# Side-chain swaps in a minibinder for a PemK/MazF toxin

The starting design is a helical minibinder of 63 residues that has no well-defined pose on its target, a type II toxin-antitoxin system PemK/MazF family toxin from Alphaproteobacteria.

Target sequence: MTPTAGNKPIPQDGDVVWVDFDPVKGKEQAGPRPAVILSTAPMHEASRMAIICPVTSNLNPWPAKVFLPEGFSVKGAILVDQVRSVDRTMRGFRFIARIPDEILAEARFKLAALIGIDLFAIARGAGQN

Starting binder sequence: MAKAFIKKLEGMTDKKAEEQFSAPGAEEFFELQIKAVAETEEEYEKAKALYEKAKKRYKKLKQ

In silico complex, binder last:
Amino acid sequence: MTPTAGNKPIPQDGDVVWVDFDPVKGKEQAGPRPAVILSTAPMHEASRMAIICPVTSNLNPWPAKVFLPEGFSVKGAILVDQVRSVDRTMRGFRFIARIPDEILAEARFKLAALIGIDLFAIARGAGQN
Amino acid sequence: MAKAFIKKLEGMTDKKAEEQFSAPGAEEFFELQIKAVAETEEEYEKAKALYEKAKKRYKKLKQ
């Protein structure tokens, strides 16, 4: 009996995995590239989807990039503004490494800003109660 | 509390400051980041003060 027969190791937030992104307009030029998983294990236990950000080797500064640390096994920057939902069972995720918690937190801070989360405004509104 | 965000700012290296401040629109984006993590005036002001310190250091690197 294999309790993981349908899905292998549950991916964790902060994992860097190889993902083979879908071809665009029939182009087969884009090969596998690293991506950082932002979604959490409970989501992965309940769904085949994962929320990920690709890693780019292009190091030109951009506010939505989070640069990976010196000496990390994957070189590049996380492109937070290219966050997307993918079906992790169709192509499989191949684990490469796990980013430090501080890098994952930075990616989440930037994502929150990009999607308009404003905790300061929410907290100030609640203060009238 | 925005503990992790504040710790990131406290640990900003010269290289990280270059990455942060050299891109167009970096200041406006950073303001949005502060608002996304800070729940209180204290957290907001602390993050903003640390941001300004890092920006001042970046400007010295560019002289």
């Amino acid at each position: 009996m294999t309790p993981t027969a349908g899905n292998k190791p549950i991916p964790q937030d902060g994992d860097v995995v190889w993902v083979d992104f879908d071809p665009v307009k029939g182009k087969e030029q884009a090969g596998p590239r690293p991506a950082v998983i932002l979604s959490t294990a409970p989501m992965h236990e309940a769904s085949r989807m994962a929320i990920i950000c690709p890693v780019t080797s292009n190091l030109n500064p951009w506010p939505a990039k989070v640069f990976l640390p010196e000496g990390f096994s994957v070189k590049g920057a996380i492109l937070v503004d290219q966050v997307r939902s993918v079906d992790r069972t169709m192509r499989g995720f191949r684990f490469i490494a796990r980013i430090p918690d501080e890098i994952l937190a930075e990616a989440r801070f930037k994502l929150a800003a990009l999607i308009g989360i404003d905790l300061f405004a929410i907290a100030r509104g609640a203060g009238q109660n | 509390m925005a503990k992790a965000f504040i710790k990131k700012l406290e640990g900003m290296t010269d290289k990280k400051a270059e990455e942060q401040f050299s891109a167009p629109g970096a200041e406006e984006f950073f303001e949005l980041q502060i608002k996304a993590v800070a729940e209180t005036e204290e957290e907001y002001e602390k993050a903003k003060a640390l941001y300004e310190k890092a920006k001042k250091r970046y400007k010295k690197l560019k002289q």

All structures here, and the direction of every change in binding, come from computation and have not been checked by measurement. Each variant carries one or more swaps in the binder and is compared with the parent, the best design up to that point.

## 1. Lys8Trp

What does Lys8Trp, in the first helix, do to predicted affinity?

Predicted affinity is higher, and the variant becomes the parent. The binder now takes a defined pose, with Trp8 lying against the target's Glu106 and hydrogen bonding to it. The broad, rigid indole probably offers an anchor that flexible lysine does not.

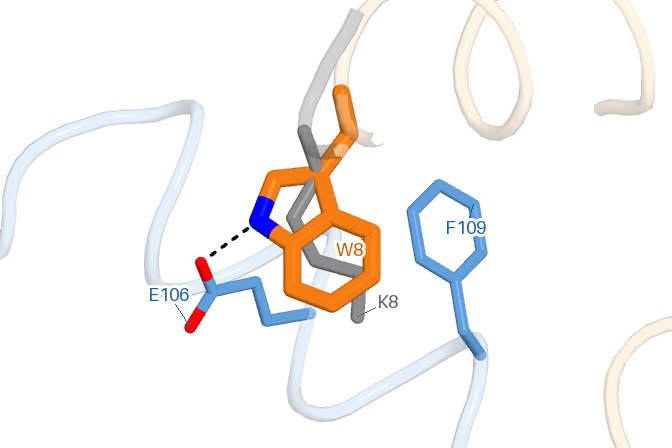
Lys8Trp near target Glu106 and Phe109, with the old side chain gray, the new one orange and target residues blue. Each close-up shows one of several predicted models, with close polar atoms joined by dashes; the text counts only contacts that most of the models share.

## 2. Ala23Asn

How does Ala23Asn, in the loop after the second helix, compare?

It is predicted to be severely damaging, and is dropped. Ala23 nestles against the target's Pro61, Trp62 and Pro63, whereas the variant has no reliable pose. A polar amide seems poorly suited to this cluster of rings.

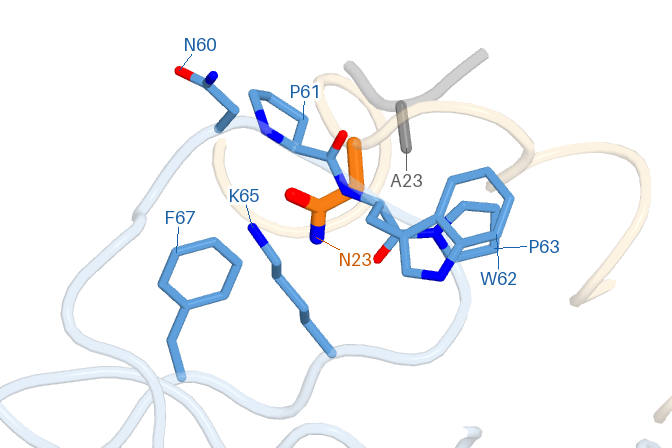
Ala23Asn laid onto the parent's pose, beside target residues including Pro61, Trp62 and Pro63.

## 3. Glu19Arg + Gln20Glu

What follows from Glu19Arg + Gln20Glu in the second helix?

The variant is expected to be a much stronger binder and takes over as parent. Arg19 rests on the target's Phe67, as glutamate did. Gln20 only grazed target Lys110, but Glu20 forms a salt bridge with it, despite the like charge of target Glu106 nearby.

Binder Trp8, Pro24 and Gln33 gain contact with Lys110, Trp62 and Ala113, respectively, while binder Ala4 loses its packing on Phe109 and Lys16 its salt bridge to Glu106. The new charge pair is a plausible cause of the gain, though neither swap is tested alone.

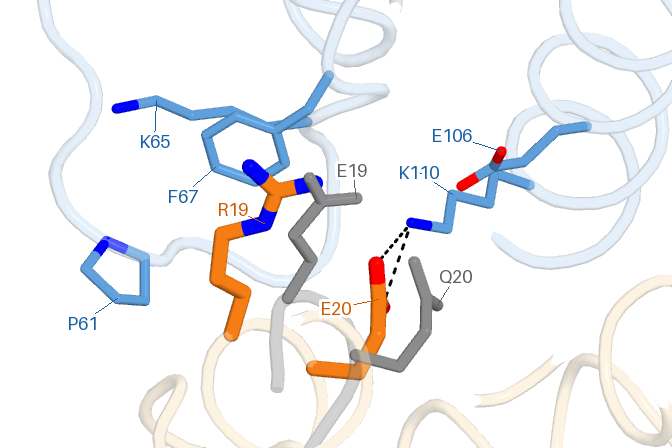
Glu19Arg + Gln20Glu with target Pro61, Lys65, Phe67, Glu106 and Lys110.

## 4. Phe29Val

What is the effect of Phe29Val in the third helix?

Predicted affinity is far lower, so the parent stays. Phe29 spans the target's Pro63, Lys110, Ala113 and Leu114, linking a loop to a helix. With valine the pose becomes uncertain, presumably because this short side chain cannot fill the same space.

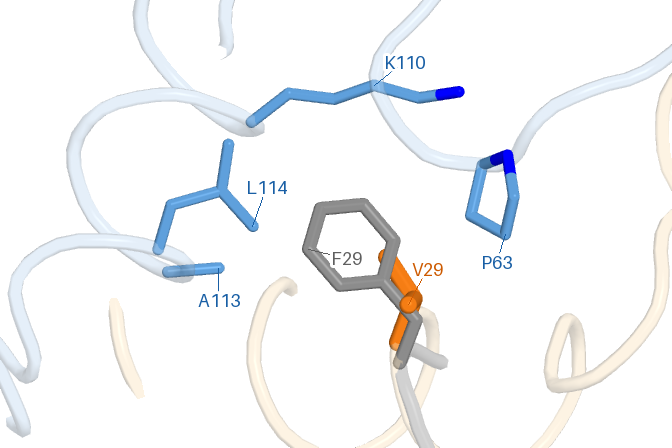
Phe29Val with target Pro63, Lys110, Ala113 and Leu114.

## 5. Ala4Asn + Leu32Gly

How does Ala4Asn + Leu32Gly, in the first and third helices, fare?

It is inferior by the score and is not kept. Ala4 only brushes the target's Ala105 and Phe109, while Asn4 settles against Ala105. Position 32 skims target Ala113 with either residue. These contacts hardly explain the loss, but glycine and asparagine both favor helices less than the residues they replace.

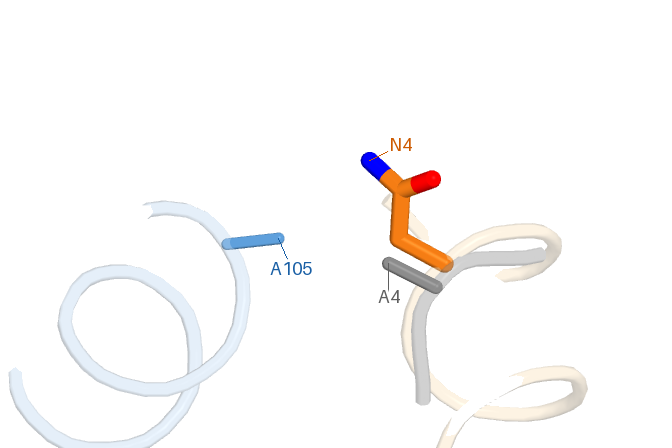
Ala4Asn with target Ala105.

## 6. Ala23Ser + Gln33Tyr

What does the model make of Ala23Ser + Gln33Tyr?

The pair is predicted to be strongly deleterious, and the parent stands. Ser23 keeps alanine's contacts and adds a hydrogen bond to the backbone of target Trp62. In the third helix, Tyr33 keeps glutamine's contacts with target Phe109 and Ala113, reaches Lys110 and hydrogen bonds to the Pro63 backbone.

However, binder Phe29 loses Lys110 and Ala113. The bulky tyrosine may crowd it aside, a cost that new hydrogen bonds need not repay.

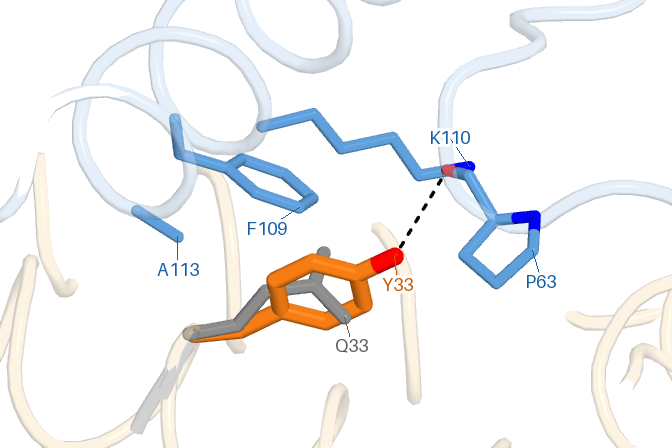
Gln33Tyr with target Pro63, Phe109, Lys110 and Ala113.

## 7. Phe5Tyr + Ala23Leu

Where does Phe5Tyr + Ala23Leu stand against the parent?

It is expected to be a weaker binder and is set aside. Tyr5, in the first helix, meets the target's Phe109 as phenylalanine does. Leu23 holds target Trp62 and Pro63 but gives up Pro61, which binder Ser22 now contacts, and binder Pro24 slips off Trp62. The larger leucine may shift the loop, although the added hydroxyl at position 5 could also contribute.

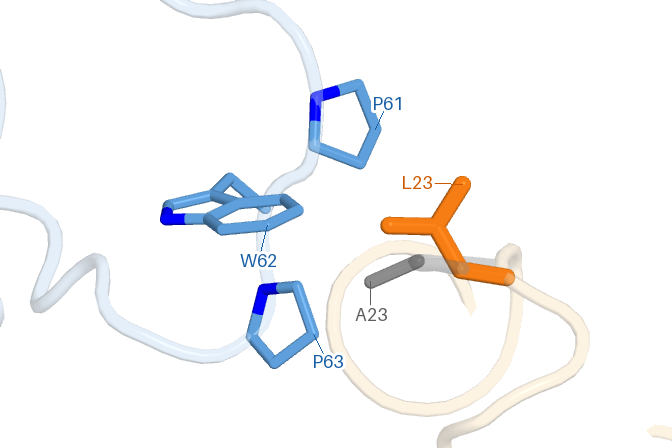
Ala23Leu with target Pro61, Trp62 and Pro63.

## 8. Phe5Arg + Phe29Tyr

What happens with Phe5Arg + Phe29Tyr?

Predicted affinity is much lower, and neither swap is retained. The pose is no longer dependable. Arginine puts a charge where Phe5 meets the target's Phe109, and tyrosine brings a hydroxyl into Phe29's largely nonpolar site by target Ala113 and Leu114. Either could be responsible.

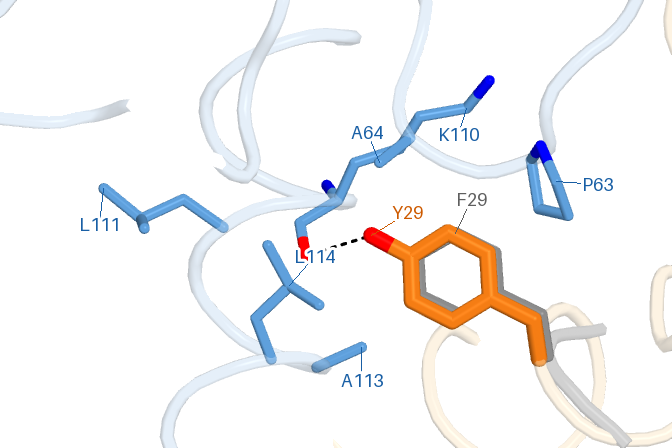
Phe29Tyr with target Pro63, Ala64, Lys110, Leu111, Ala113 and Leu114.

## 9. Ala23Lys + Leu32Ile

How is Ala23Lys + Leu32Ile judged?

It is far inferior by the score, leaving the parent in place. No clear pose emerges. Leu32 has only a glancing contact with target Ala113, so the likelier cause is the long, charged lysine where Ala23 fits against the target's Pro61, Trp62 and Pro63. That reading agrees with Ala23Asn.

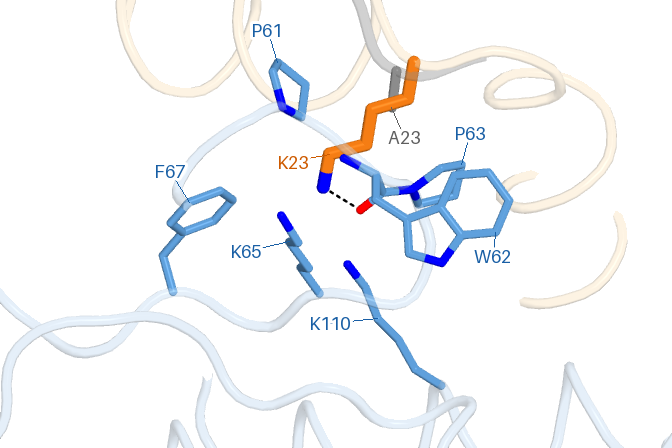
Ala23Lys with target residues including Pro61, Trp62, Pro63 and Lys65.

## 10. Ala36Asn

What comes of Ala36Asn in the third helix?

The swap is predicted to be highly damaging and is rejected. Ala36 sits against the target's Ala112 and Ala113. Asn36 instead contacts Ile117 and Asp118, hydrogen bonds to the Ile117 backbone and pairs its own backbone with Leu119.

Meanwhile, binder Lys35 loses its contact with Asp118 and its backbone hydrogen bonds to Leu119 and Phe120. Asparagine apparently does not fit alanine's spot and pushes this segment out of register.

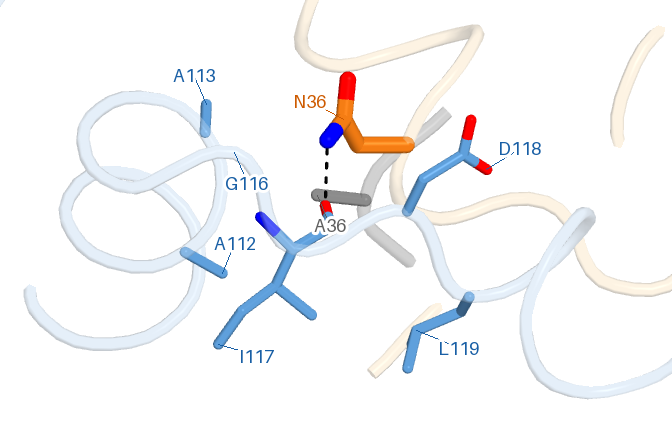
Ala36Asn with target Ala112, Ala113 and the stretch from Gly116 to Leu119.

## 11. Gln33Met + Tyr44Leu

What is the outcome of Gln33Met + Tyr44Leu?

The pair is predicted to be beneficial, and this variant is the new parent. Met33 keeps glutamine's contacts with the target's Phe109 and Ala113 and adds Lys110. Leu44, in the fourth helix, lies against target Phe120 as tyrosine did. Slim, nonpolar methionine plausibly suits this greasy patch without the crowding suspected for tyrosine at position 33, but the two swaps share the credit.

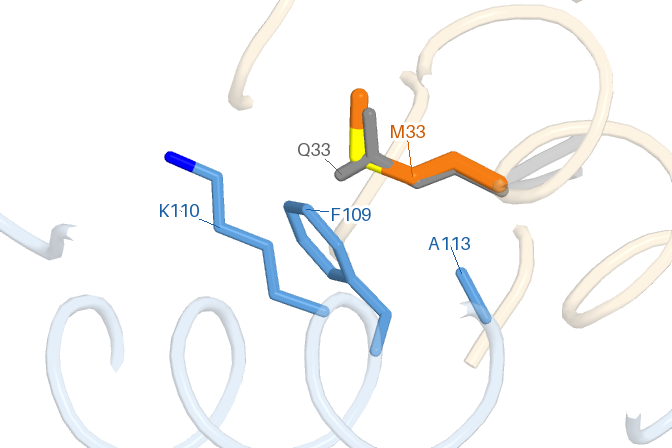
Gln33Met with target Phe109, Lys110 and Ala113.

## 12. Met1Ile + Thr40Met

How does the design respond to Met1Ile + Thr40Met?

The variant is expected to be a far weaker binder and goes no further. In the parent, Met1 covers the target's Phe109 and Ala112, and loop residue Thr40 just reaches target Phe120. The variant lacks a settled pose. Branched isoleucine may fit less well than methionine, or losing threonine may disturb the start of the fourth helix.

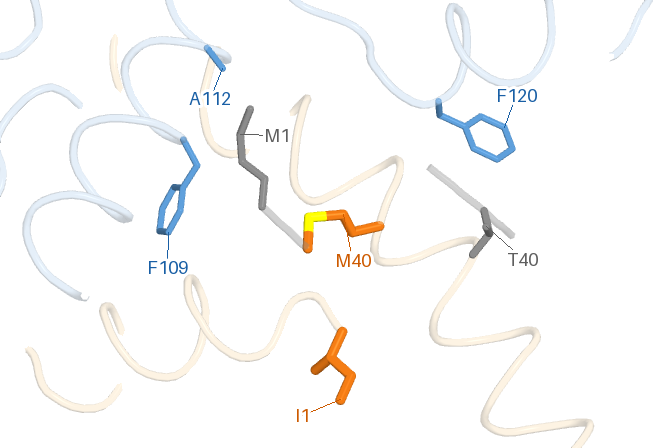
Met1Ile + Thr40Met laid onto the parent's pose, with target Phe109, Ala112 and Phe120.

## 13. Phe29Ala + Ala36Glu

What does Phe29Ala + Ala36Glu do to the prediction?

Predicted affinity is sharply lower, and the parent is unchanged. The model cannot place the binder with confidence. Ala29 lacks the ring that spans the target's Pro63 and Leu114, while Glu36 brings bulk and charge to target Ala112 and Ala113. Both positions have already proved sensitive to single swaps, so both may contribute.

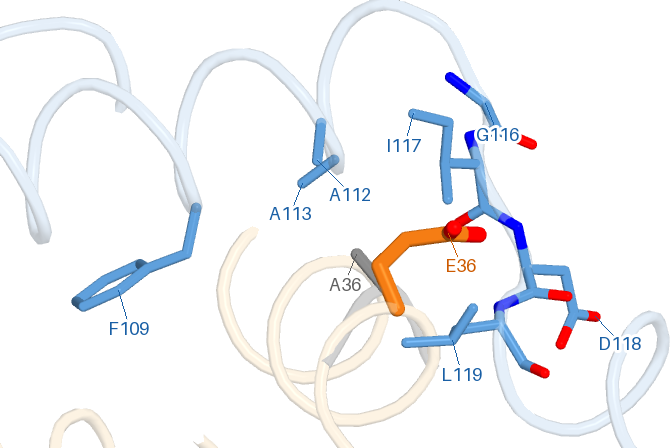
Ala36Glu laid onto the parent's pose, with target residues including Ala112, Ala113 and Asp118.

## 14. Phe5Ala + Ser22Gly

How does Phe5Ala + Ser22Gly rank?

It is greatly inferior by the score and is discarded. Ala5 still touches the target's Phe109, and Gly22 grazes target Pro61 as serine does. Binder Ala4 gains Phe109 and Lys15 gains Glu70, but Trp8 loses Lys110, and Met33 loses both Lys110 and Ala113. Removing the ring may loosen this whole cluster, and glycine may weaken the end of the second helix.

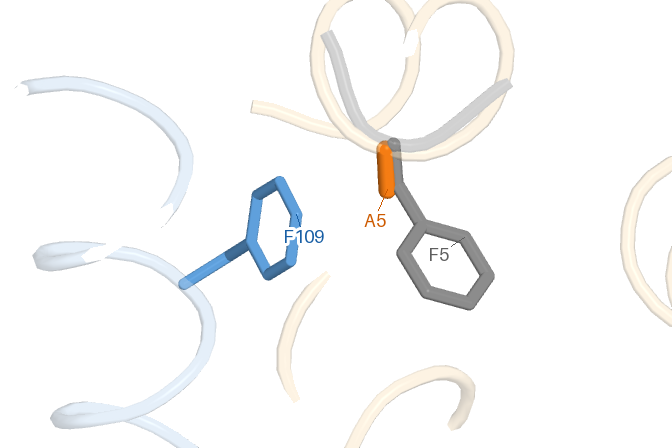
Phe5Ala with target Phe109.

## 15. Pro24Trp + Leu44Phe

What is predicted for Pro24Trp + Leu44Phe?

The pair is predicted to be very deleterious, so it is not adopted. Pro24 rests on the target's Trp62, whereas the larger Trp24 only skims Trp62 and Pro63. Phe44 keeps leucine's contact with target Phe120, and binder Met1 loses Ala112. Proline's rigidity may matter more to this loop than added surface.

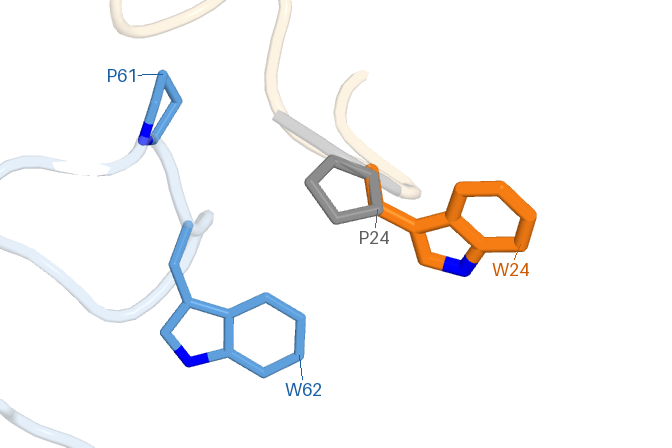
Pro24Trp with target Pro61 and Trp62.

## 16. Glu39Thr + Lys56Glu

How does Glu39Thr + Lys56Glu measure up?

The pair is predicted to be neutral, and the parent is kept. Loop residue 39 leans on the target's Leu119 as either glutamate or threonine, suggesting that this contact needs no charge. Position 56, in the fourth helix, has no lasting target contact with either residue. Binder Lys35 loses its packing on target Asp118 at no evident cost.

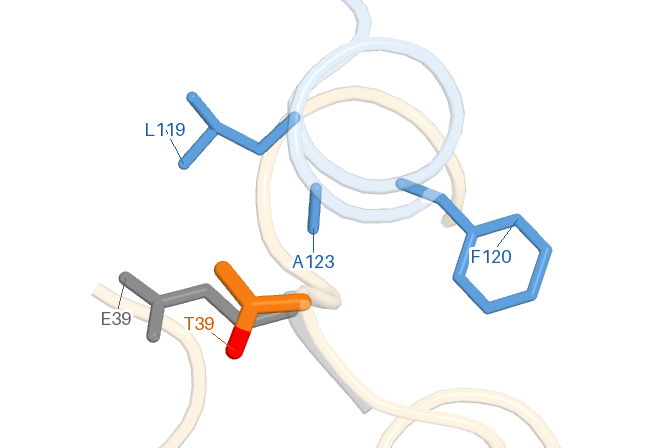
Glu39Thr with target Leu119, Phe120 and Ala123.

## 17. Pro24Glu + Met33Leu

What results from Pro24Glu + Met33Leu?

Predicted affinity is lower, and the swaps are not carried forward. Leu33 meets the target's Phe109, Lys110 and Ala113, just as methionine does. Glu24 trades proline's firm contact with target Trp62 for a faint one with Trp62 and Pro63. As with tryptophan here, losing proline is a reasonable suspect, though leucine's shape could also matter.

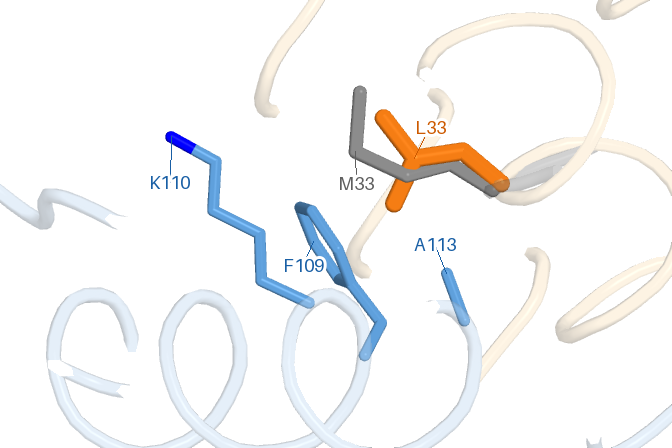
Met33Leu with target Phe109, Lys110 and Ala113.

## 18. Ala4Val + Arg19Lys

What effect does Ala4Val + Arg19Lys have?

The variant is expected to be a weaker binder, so the parent remains. Val4 presses on the target's Ala105 and Phe109, which alanine only brushes. Lys19 keeps arginine's contact with target Phe67 and hydrogen bonds to the Leu59 backbone. Binder Lys16 regains its salt bridge to Glu106, while Met1 loses Ala112. With more gained than lost, the contacts do not readily explain the result.

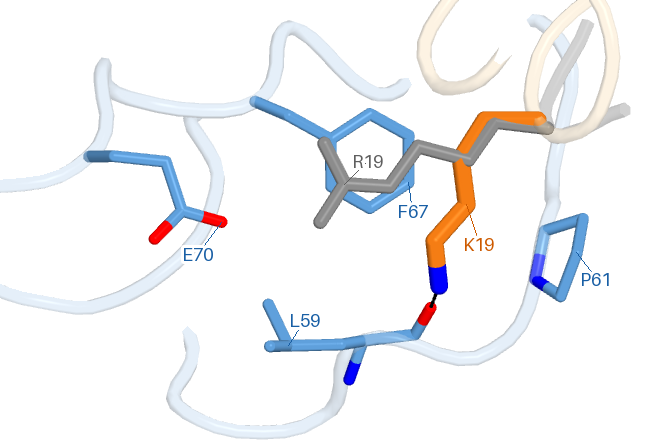
Arg19Lys with target Leu59, Pro61, Phe67 and Glu70.

## 19. Lys56Glu

What does Lys56Glu do on its own?

It is predicted to be tolerated, with about the same affinity, and the parent is kept. Neither side chain makes a persistent contact with the target, which probably explains why reversing the charge matters so little.

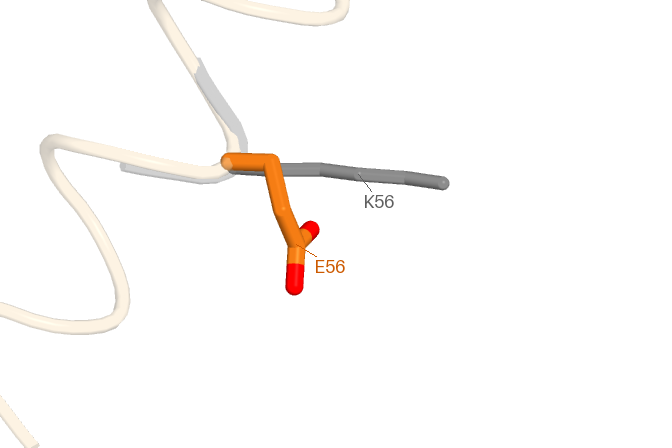
Lys56Glu, with no target residue close enough to be drawn.

## What this target wants from a binder

The best design is variant 11, which carries Lys8Trp + Glu19Arg + Gln20Glu + Gln33Met + Tyr44Leu. Its modelled interface is confident, and its predicted affinity is far higher than that of the starting design.

Final binder sequence: MAKAFIKWLEGMTDKKAEREFSAPGAEEFFELMIKAVAETEEELEKAKALYEKAKKRYKKLKQ

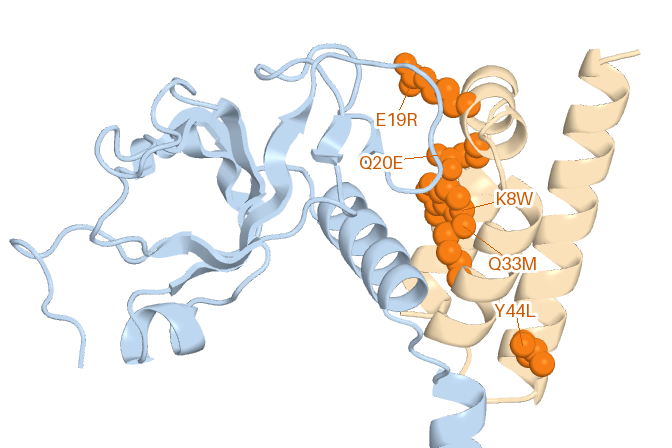
The final complex, with the target pale blue, the binder pale orange and the side chains that differ from the start as orange spheres.

The predictions favor nonpolar coverage of the target helix bearing Phe109, Ala112, Ala113 and Leu114. On the binder, this means phenylalanine at 29, tryptophan at 8 and small alanine at 36, each supported by a single swap. Paired swaps also point to Met1, Phe5 and a flexible, nonpolar Met33.

At the target's Pro61, Trp62 and Pro63, the predictions favor a compact binder loop with Ala23 and probably Pro24. Beside it, binder Arg19 lies on Phe67, Glu20 pairs with Lys110 and Lys15 with Glu70. At the other end, the backbones of binder Lys35 and Ala38 hydrogen bond to target Leu119 and Phe120, and Leu44 lies against Phe120. Binder positions 39 and 56 appear more permissive.

The predictions argue against larger or polar residues at binder positions 23 and 36, replacing the rings at 5, 24 and 29, and putting glycine into helices. They also disfavor adding hydrogen bonds at the expense of existing nonpolar packing.